The starting design was a 126-residue nanobody directed at the protein component of ribonuclease P from Chloroflexota. Structures and binding outcomes alike came from computational prediction, and none was measured. Residues are numbered sequentially along each chain, not by an antibody scheme.

Target: MQKRFRLTRTDDFKRVRQTGKSFAHPLVVLVIQAHDSKEHLKIGITAGKTVGIAVHRNRAKRLLREAMRMLIPNIASGYDLILVARQKLVTASLTDTRSALINLFQRANLLTKLDD

Starting nanobody: DVQLVESGGGLVQAGGSLRLSCAASGFTFGDHYMYWGRQAPGKGREWVSGINNDGSTTAYASSVKGRFTISRDNAKNTLYLQMNNLKPEDTALYYCVKRTIIEDPPLFYWEVKFYWGQGTQVTVSS

The two are predicted to dock like this:
Amino acid sequence: MQKRFRLTRTDDFKRVRQTGKSFAHPLVVLVIQAHDSKEHLKIGITAGKTVGIAVHRNRAKRLLREAMRMLIPNIASGYDLILVARQKLVTASLTDTRSALINLFQRANLLTKLDD
Amino acid sequence: DVQLVESGGGLVQAGGSLRLSCAASGFTFGDHYMYWGRQAPGKGREWVSGINNDGSTTAYASSVKGRFTISRDNAKNTLYLQMNNLKPEDTALYYCVKRTIIEDPPLFYWEVKFYWGQGTQVTVSS
């Protein structure tokens, strides 16, 4: 399924990671890259082989997807974002995952405002 | 089809007031953050004000804070902008703007898009 460029593909992830800024948490890493357009926001989730086998990688990605659902409305535009699952995420609770994401977005100054 | 239809613009003297309205259709209005944007002659588009789903959180550009008030009536699918103490630099085409989250759950991906209406002209004379 090839509809448009996705940040979740390996090549797209490498590009953002090479030029973006990283914020680390034991459960997940947030990588951000500023975009010239203030109307631009693209967010992807990835899990590498360090997370484990495919079942574990998919579980980690689904947990991040669920935790992100309530946060997306409050994330600032003007960026490309990648969430990189870490091994500990496979066994984390939804509550802990949500707290990790809030921590990362706050440190990146991306949670907050309706205005520009 | 998403439609955003602005009204209430016009010519007003500096210091005056106007109230803009935006009639929204083609989507569940109360599920979306809404914004006002504007474009002055010869300039790019800029954000003016925003409001969340139920109206409990609002935000304003520094240039309009204290003078403009955004509000919404979800029962009428209508967004409002009350503009007081208008200045010549407020002259612009004012747009109703819908922020939309596009989710692709199987691909673990989100994109945000903004839909802009046709605009209503506000002209402030000195």

Most of the interface came from the binder's CDR3. Its F108, W110 and V112 formed backbone hydrogen bonds with I45, I43 and L41 of a target strand, as neighbours in a β-sheet do. The rings of F108 and W110 also lay against a target helix around R65. Binder R99 and I101 met the region near target P73, while CDR1 and CDR2 reached L114 in the target's C-terminal tail.

## Variant 1: positions 33 and 107

The first replacements were Y33→K in CDR1 and L107→Y in CDR3. Y33 had rested against target P73 and L114 and hydrogen-bonded to N74, while L107 lay on target R6.

Predicted affinity increased, and both were carried forward. K33 hydrogen-bonded to the target backbone at P73 and K113, Y107 stayed on R6, and binder Y35 gained a hold on target D115. Lysine's flexible amine may suit these backbone carbonyls, though neither replacement was tested alone.

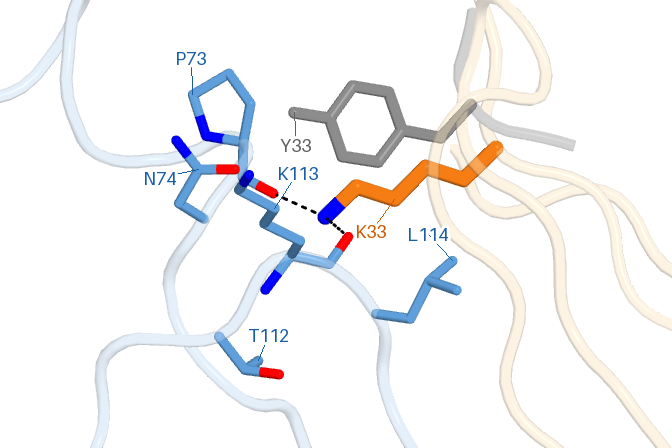
Y33→K among target P73, N74, K113 and L114, with the old side chain gray, the new one orange and the target's residues blue. Only one of the repeated predictions is pictured each time, with dashes for its possible hydrogen bonds; the text counts only contacts that most of the models share.

## Variant 2: positions 99 and 101

R99→M and I101→L both altered CDR3. In the best design so far, R99 hydrogen-bonded to target S77 and the I75 backbone and formed a salt bridge with D115. I101 covered target I72 and P73.

Predicted affinity decreased sharply, and no reliable complex emerged. Methionine has much of arginine's length but lacks its charge and hydrogen-bond donors, which probably mattered here.

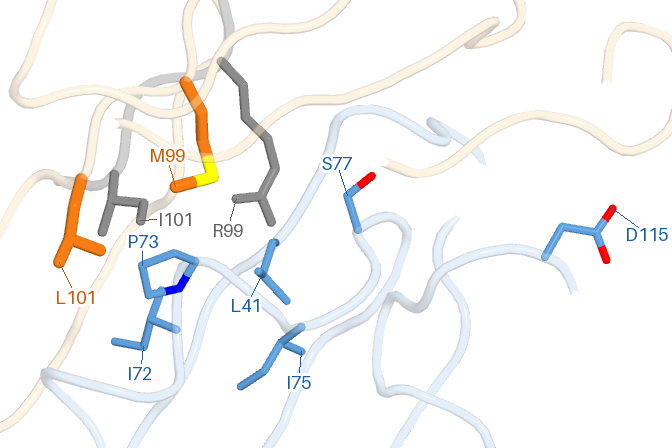
R99→M and I101→L with target I72, P73, I75, S77 and D115.

## Variant 3: positions 51 and 103

I51→L changed a CDR2 residue that only grazed target L114. With it came E103→I in CDR3, where the glutamate formed a salt bridge with target R69.

The result was a large decrease in predicted affinity. L51 remained marginal, I103 found no lasting partner, and binder K33 and Y35 lost tail contacts. An acid plausibly suits this arginine-rich helix better than a hydrocarbon does.

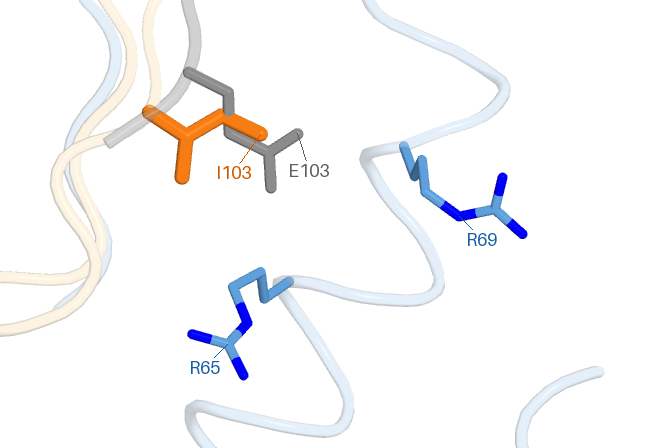
E103→I beside target R65 and R69.

## Variant 4: positions 51 and 109

I51→V, at the same peripheral site, was paired with Y109→K. The CDR3 tyrosine had nestled against target F5, F13, K42 and I43.

Predicted affinity decreased. V51 still skimmed L114, while K109 made only faint contact with target L7, T8, I43 and G44. Losing a ring from a partly hydrophobic patch was the likely cost.

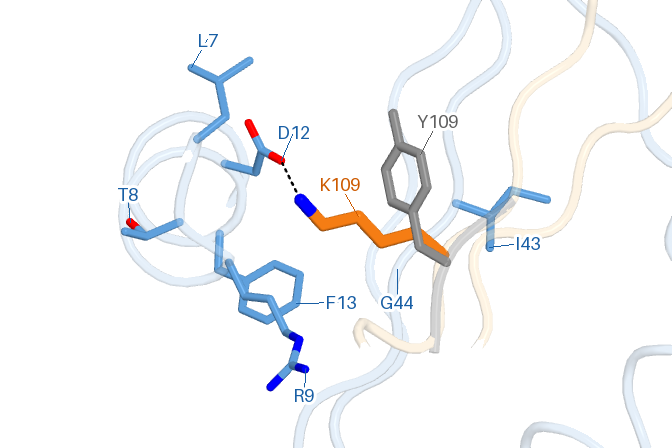
Y109→K near target L7, T8, F13, I43 and G44.

## Variant 5: positions 108 and 109

F108→L and Y109→R replaced adjacent aromatics. F108 had lain along target K61, R62 and R65, and Y109 against the F5 and F13 patch.

There was a steep decrease in predicted affinity. L108 kept the backbone bond to I45 but no longer reached R62. R109 touched F13 and hydrogen-bonded to target T10, yet sat close to the like-charged R9. Repulsion and reduced packing may both have contributed.

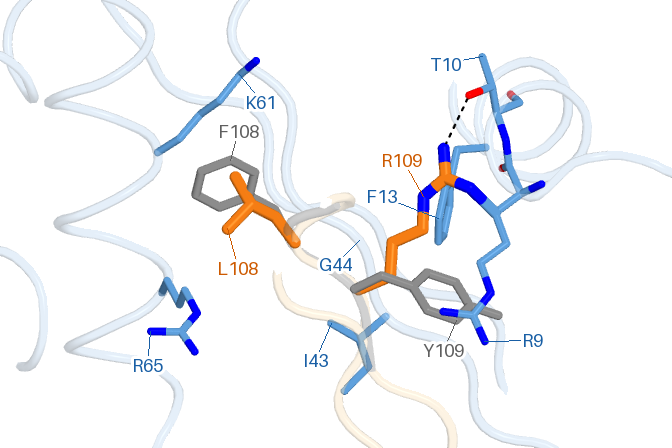
F108→L and Y109→R with target R9, T10, F13, K61 and R65.

## Variant 6: positions 58 and 101

T58→S shortened a CDR2 residue at the fringe of target L114, and I101→L reshaped the side chain covering I72 and P73.

This pair decreased predicted affinity. S58 stayed peripheral, L101 retained I72 but lost P73, and binder R99 lost its bond to S77. New polar contacts elsewhere evidently did not compensate. Isoleucine's branching may fit this spot more closely.

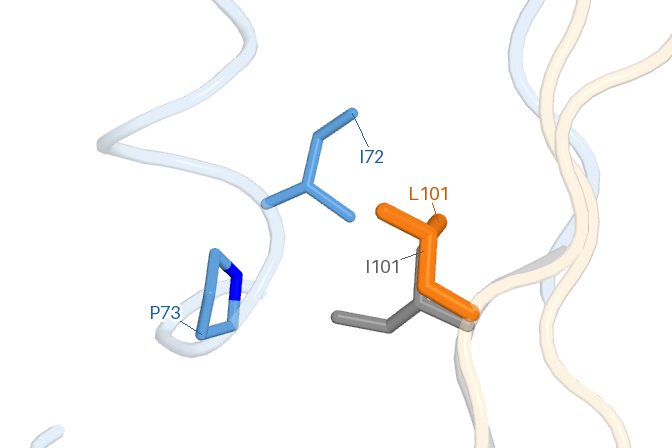
I101→L beside target I72 and P73.

## Variant 7: positions 107 and 109

Y107→M replaced the ring resting on target R6, and Y109→G removed the side chain that met F5, F13, K42 and I43.

Predicted affinity decreased relative to the best design so far. M107 lay against target G44 and made a backbone bond with I45, while G109 merely brushed I43. The vacated patch, and perhaps glycine's flexibility, could explain the loss.

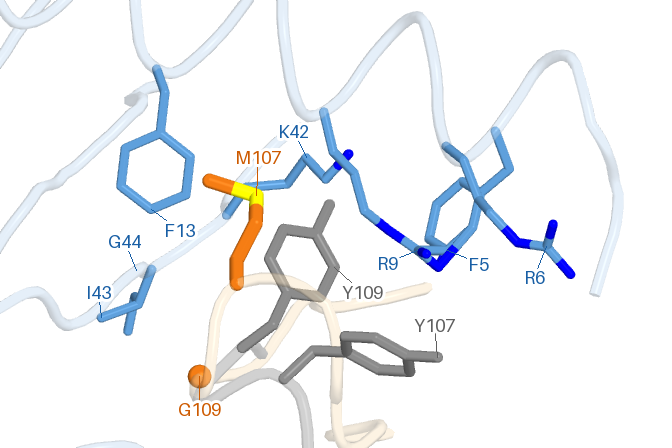
Y107→M and Y109→G with target F5, R6, F13, K42, I43 and G44.

## Variant 8: positions 33 and 108

K33→Q neutralized the residue bonded to the target backbone at P73 and K113. F108→W enlarged the ring lying along K61, R62 and R65.

Predicted affinity decreased greatly. Q33 kept the P73 bond but not the one to K113, and W108 had the same partners as phenylalanine. Binder Y35, R99 and Y109 also lost contacts. The larger ring may have shifted the fit, but these modest changes do not fully explain the drop.

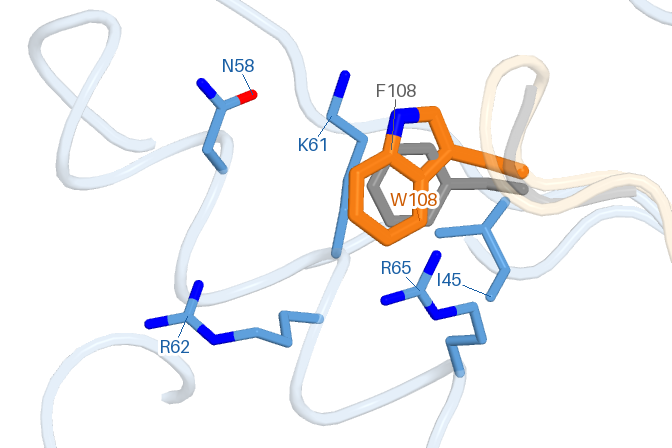
F108→W among target I45, K61, R62 and R65.

## Variant 9: positions 108 and 110

F108→D put an acid where the ring had met target K61, R62 and R65. W110→L shrank the residue lodged among target I43, I45, R65, M68 and I72.

A large decrease in predicted affinity followed, with no dependable binding arrangement. Aspartate complements the helix's charge, but the pair probably gave up too much nonpolar surface.

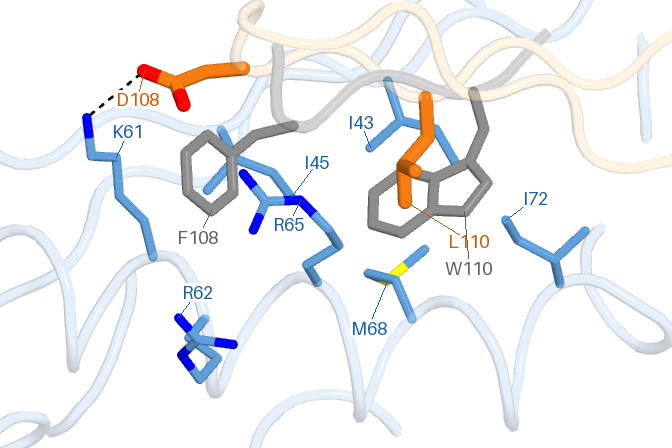
F108→D and W110→L with target I43, I45, K61, R62, R65, M68 and I72.

## Variant 10: positions 108 and 109

F108→G removed the ring from the target's basic helix, while Y109→F took only the hydroxyl from the residue beside F5 and I43.

Predicted affinity decreased markedly, and the binder could not be placed with confidence. Glycine, the more drastic change, was the likelier cause, although Y109→F was never tested alone.

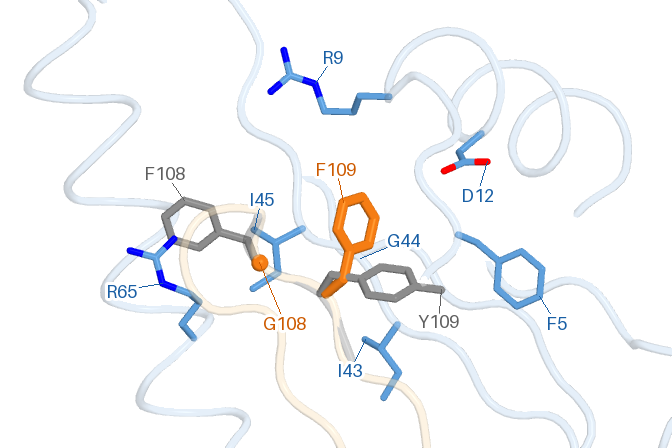
F108→G and Y109→F near target F5, I43, I45 and R65.

## Variant 11: positions 109 and 114

Y109→P replaced the tyrosine on the target's F5 and F13 patch. F114→I altered a binder residue late in CDR3 that leaned on target E39 and S77.

The decrease in predicted affinity was large, and the model of the complex was uncertain. Proline restricts the backbone and lacks an amide hydrogen, so it may have distorted the segment paired with the target strand.

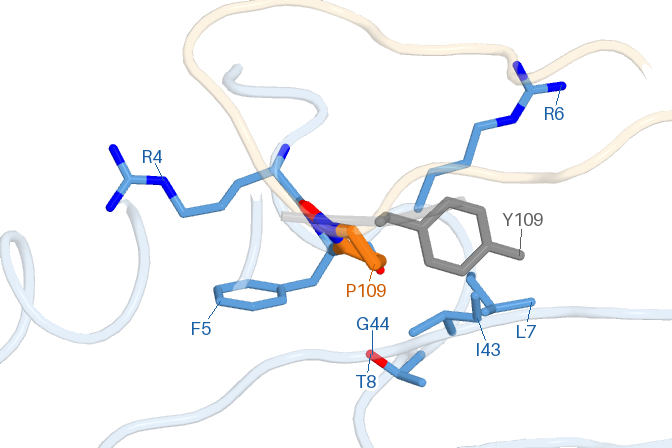
Y109→P near target F5, L7, T8, I43 and G44.

## Variant 12: positions 51 and 99

I51→L, at the edge of target L114, was combined with R99→A, which cut back the side chain linking target I75, S77 and D115.

Predicted affinity decreased heavily, leaving no trustworthy pose. Like methionine, alanine cannot make arginine's polar links. That offered a common explanation, though I51→L had also appeared in another large decrease.

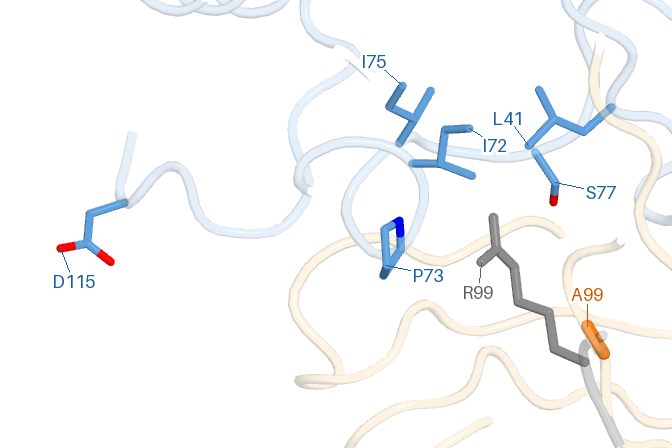
R99→A with target I75, S77 and D115.

## Variant 13: positions 50 and 58

G50→K and T58→H added bulk at CDR2 positions that had scarcely reached target L114.

Together they caused a large decrease in predicted affinity. K50 only brushed target T112, and H58 skimmed L114, D115 and D116. Binder K33 and Y35 both lost L114, and K33 also lost its bond to K113, suggesting that the added bulk displaced the tail.

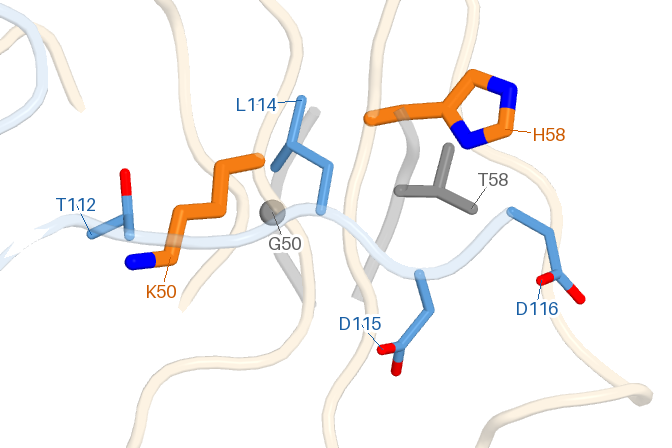
G50→K and T58→H near target T112, L114, D115 and D116.

## Variant 14: positions 110 and 112

W110→L was paired with V112→I. W110 had filled the space between the target's strand and helix, and V112 lay against L41. Both bonded to the strand's backbone.

Predicted affinity decreased steeply, and no convincing complex formed. Both variants carrying L110 had now behaved this way, so leucine may be too small here, although its partners could have contributed.

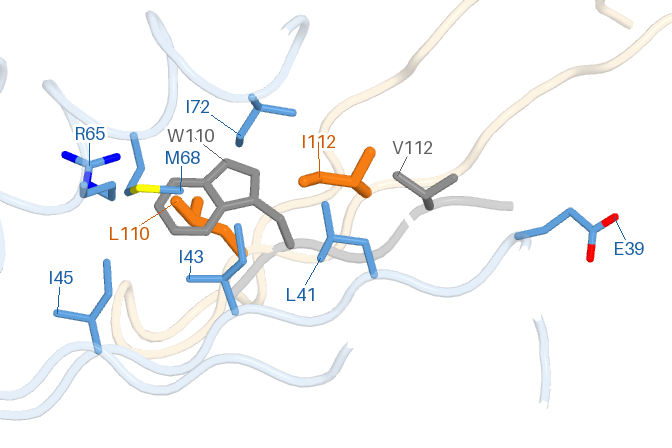
W110→L and V112→I with target L41, I43, I45, R65, M68 and I72.

## Variant 15: positions 35 and 101

Y35→K replaced a CDR1 residue that lay on target L114 and D115 and hydrogen-bonded to the latter's backbone and side chain. I101→L again altered the contact with I72 and P73.

Predicted affinity showed a clear decrease. K35 made only a glancing contact with D116, and L101 again missed P73. A positive charge near the acidic tail was apparently no substitute for tyrosine's packing and hydrogen bonds.

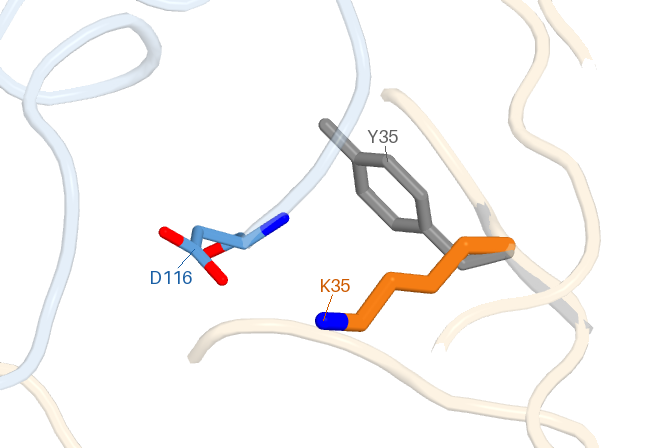
Y35→K near target D116, with the old binder laid onto the new pose.

## Variant 16: positions 59 and 110

A59→N added an amide to a CDR2 residue touching target L114. W110→F put a smaller ring among target I43, I45, R65, M68 and I72.

Predicted affinity increased, making this the best design so far. N59 kept L114 and added a hydrogen bond to the D115 backbone. F110 preserved the backbone bond to I43 and exchanged contact with I45 for R69, while binder R99 gained a bond to the I72 backbone. Phenylalanine may supply a flat surface that leucine lacked, but the gain could have come from either replacement.

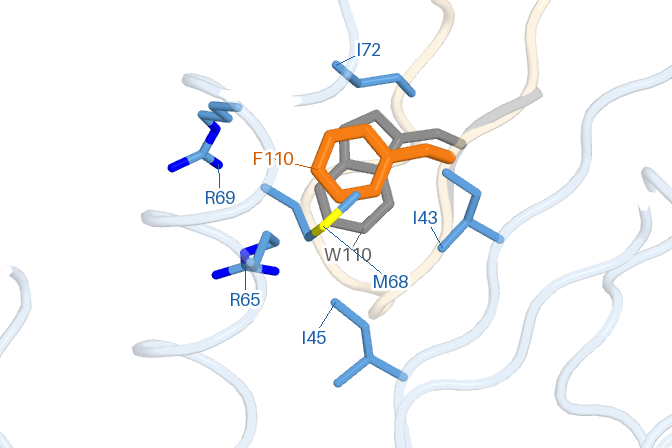
W110→F among target I43, I45, R65, M68, R69 and I72.

## Variant 17: positions 52 and 106

On that new background came N52→V in CDR2 and P106→S in CDR3. N52 had only lightly touched target K113 and L114, and P106 had grazed R65.

The pair brought an increase in predicted affinity and was kept. V52 settled against K113 and L114, while S106 had no persistent target contact. Binder E103 gained a salt bridge with R65, although K33 and T57 lost L114. Valine probably suited the tail's nonpolar surface, and serine may have let CDR3 adjust.

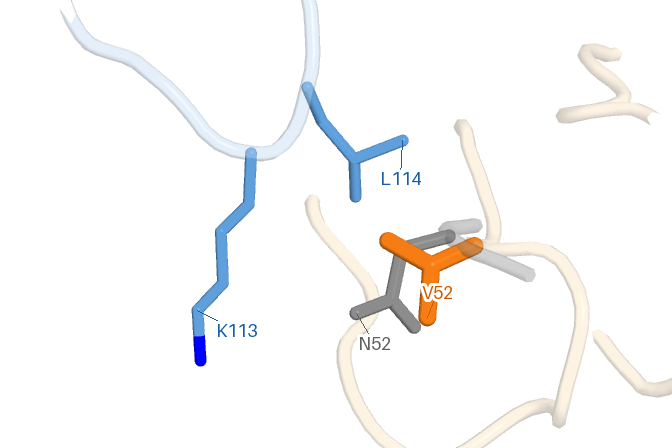
N52→V beside target K113 and L114.

## The resulting design

Variant 17 was the best overall, carrying Y33→K, N52→V, A59→N, P106→S, L107→Y and W110→F. Its interface was modelled with confidence, and its predicted affinity was greatly increased over the start.

Final nanobody: DVQLVESGGGLVQAGGSLRLSCAASGFTFGDHKMYWGRQAPGKGREWVSGIVNDGSTTNYASSVKGRFTISRDNAKNTLYLQMNNLKPEDTALYYCVKRTIIEDPSYFYFEVKFYWGQGTQVTVSS

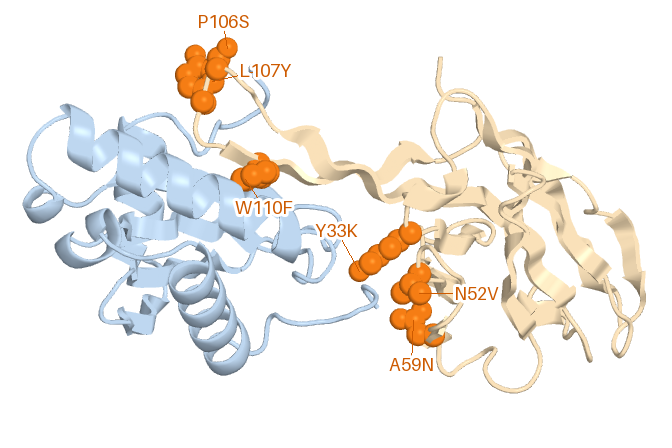
The whole final complex, with the target pale blue, the binder pale orange and side chains that differ from the start as orange spheres.

The predictions favor a CDR3 whose residues 108, 110 and 112 pair with the target's L41–I45 strand. They favor phenylalanine at 108 along the basic helix, an aromatic ring at 110 against I43, M68 and I72, and tyrosine at 109. Around this core, binder R99 links the target's I72–S77 stretch to D115, I101 covers I72 and P73, and the acidic E103 meets R65 and R69. At the target's tail, they favor hydrogen-bond donors at binder positions 33, 35 and 59, with a compact hydrophobic residue at 52.

They disfavor stripping the rings from positions 108 to 110, enlarging 108, placing a positive charge at 35 or 109, neutralizing 99 or 103, using leucine at 101, and crowding the tail from 50 and 58. Because every replacement was tested with a partner, each single-position preference remains an inference.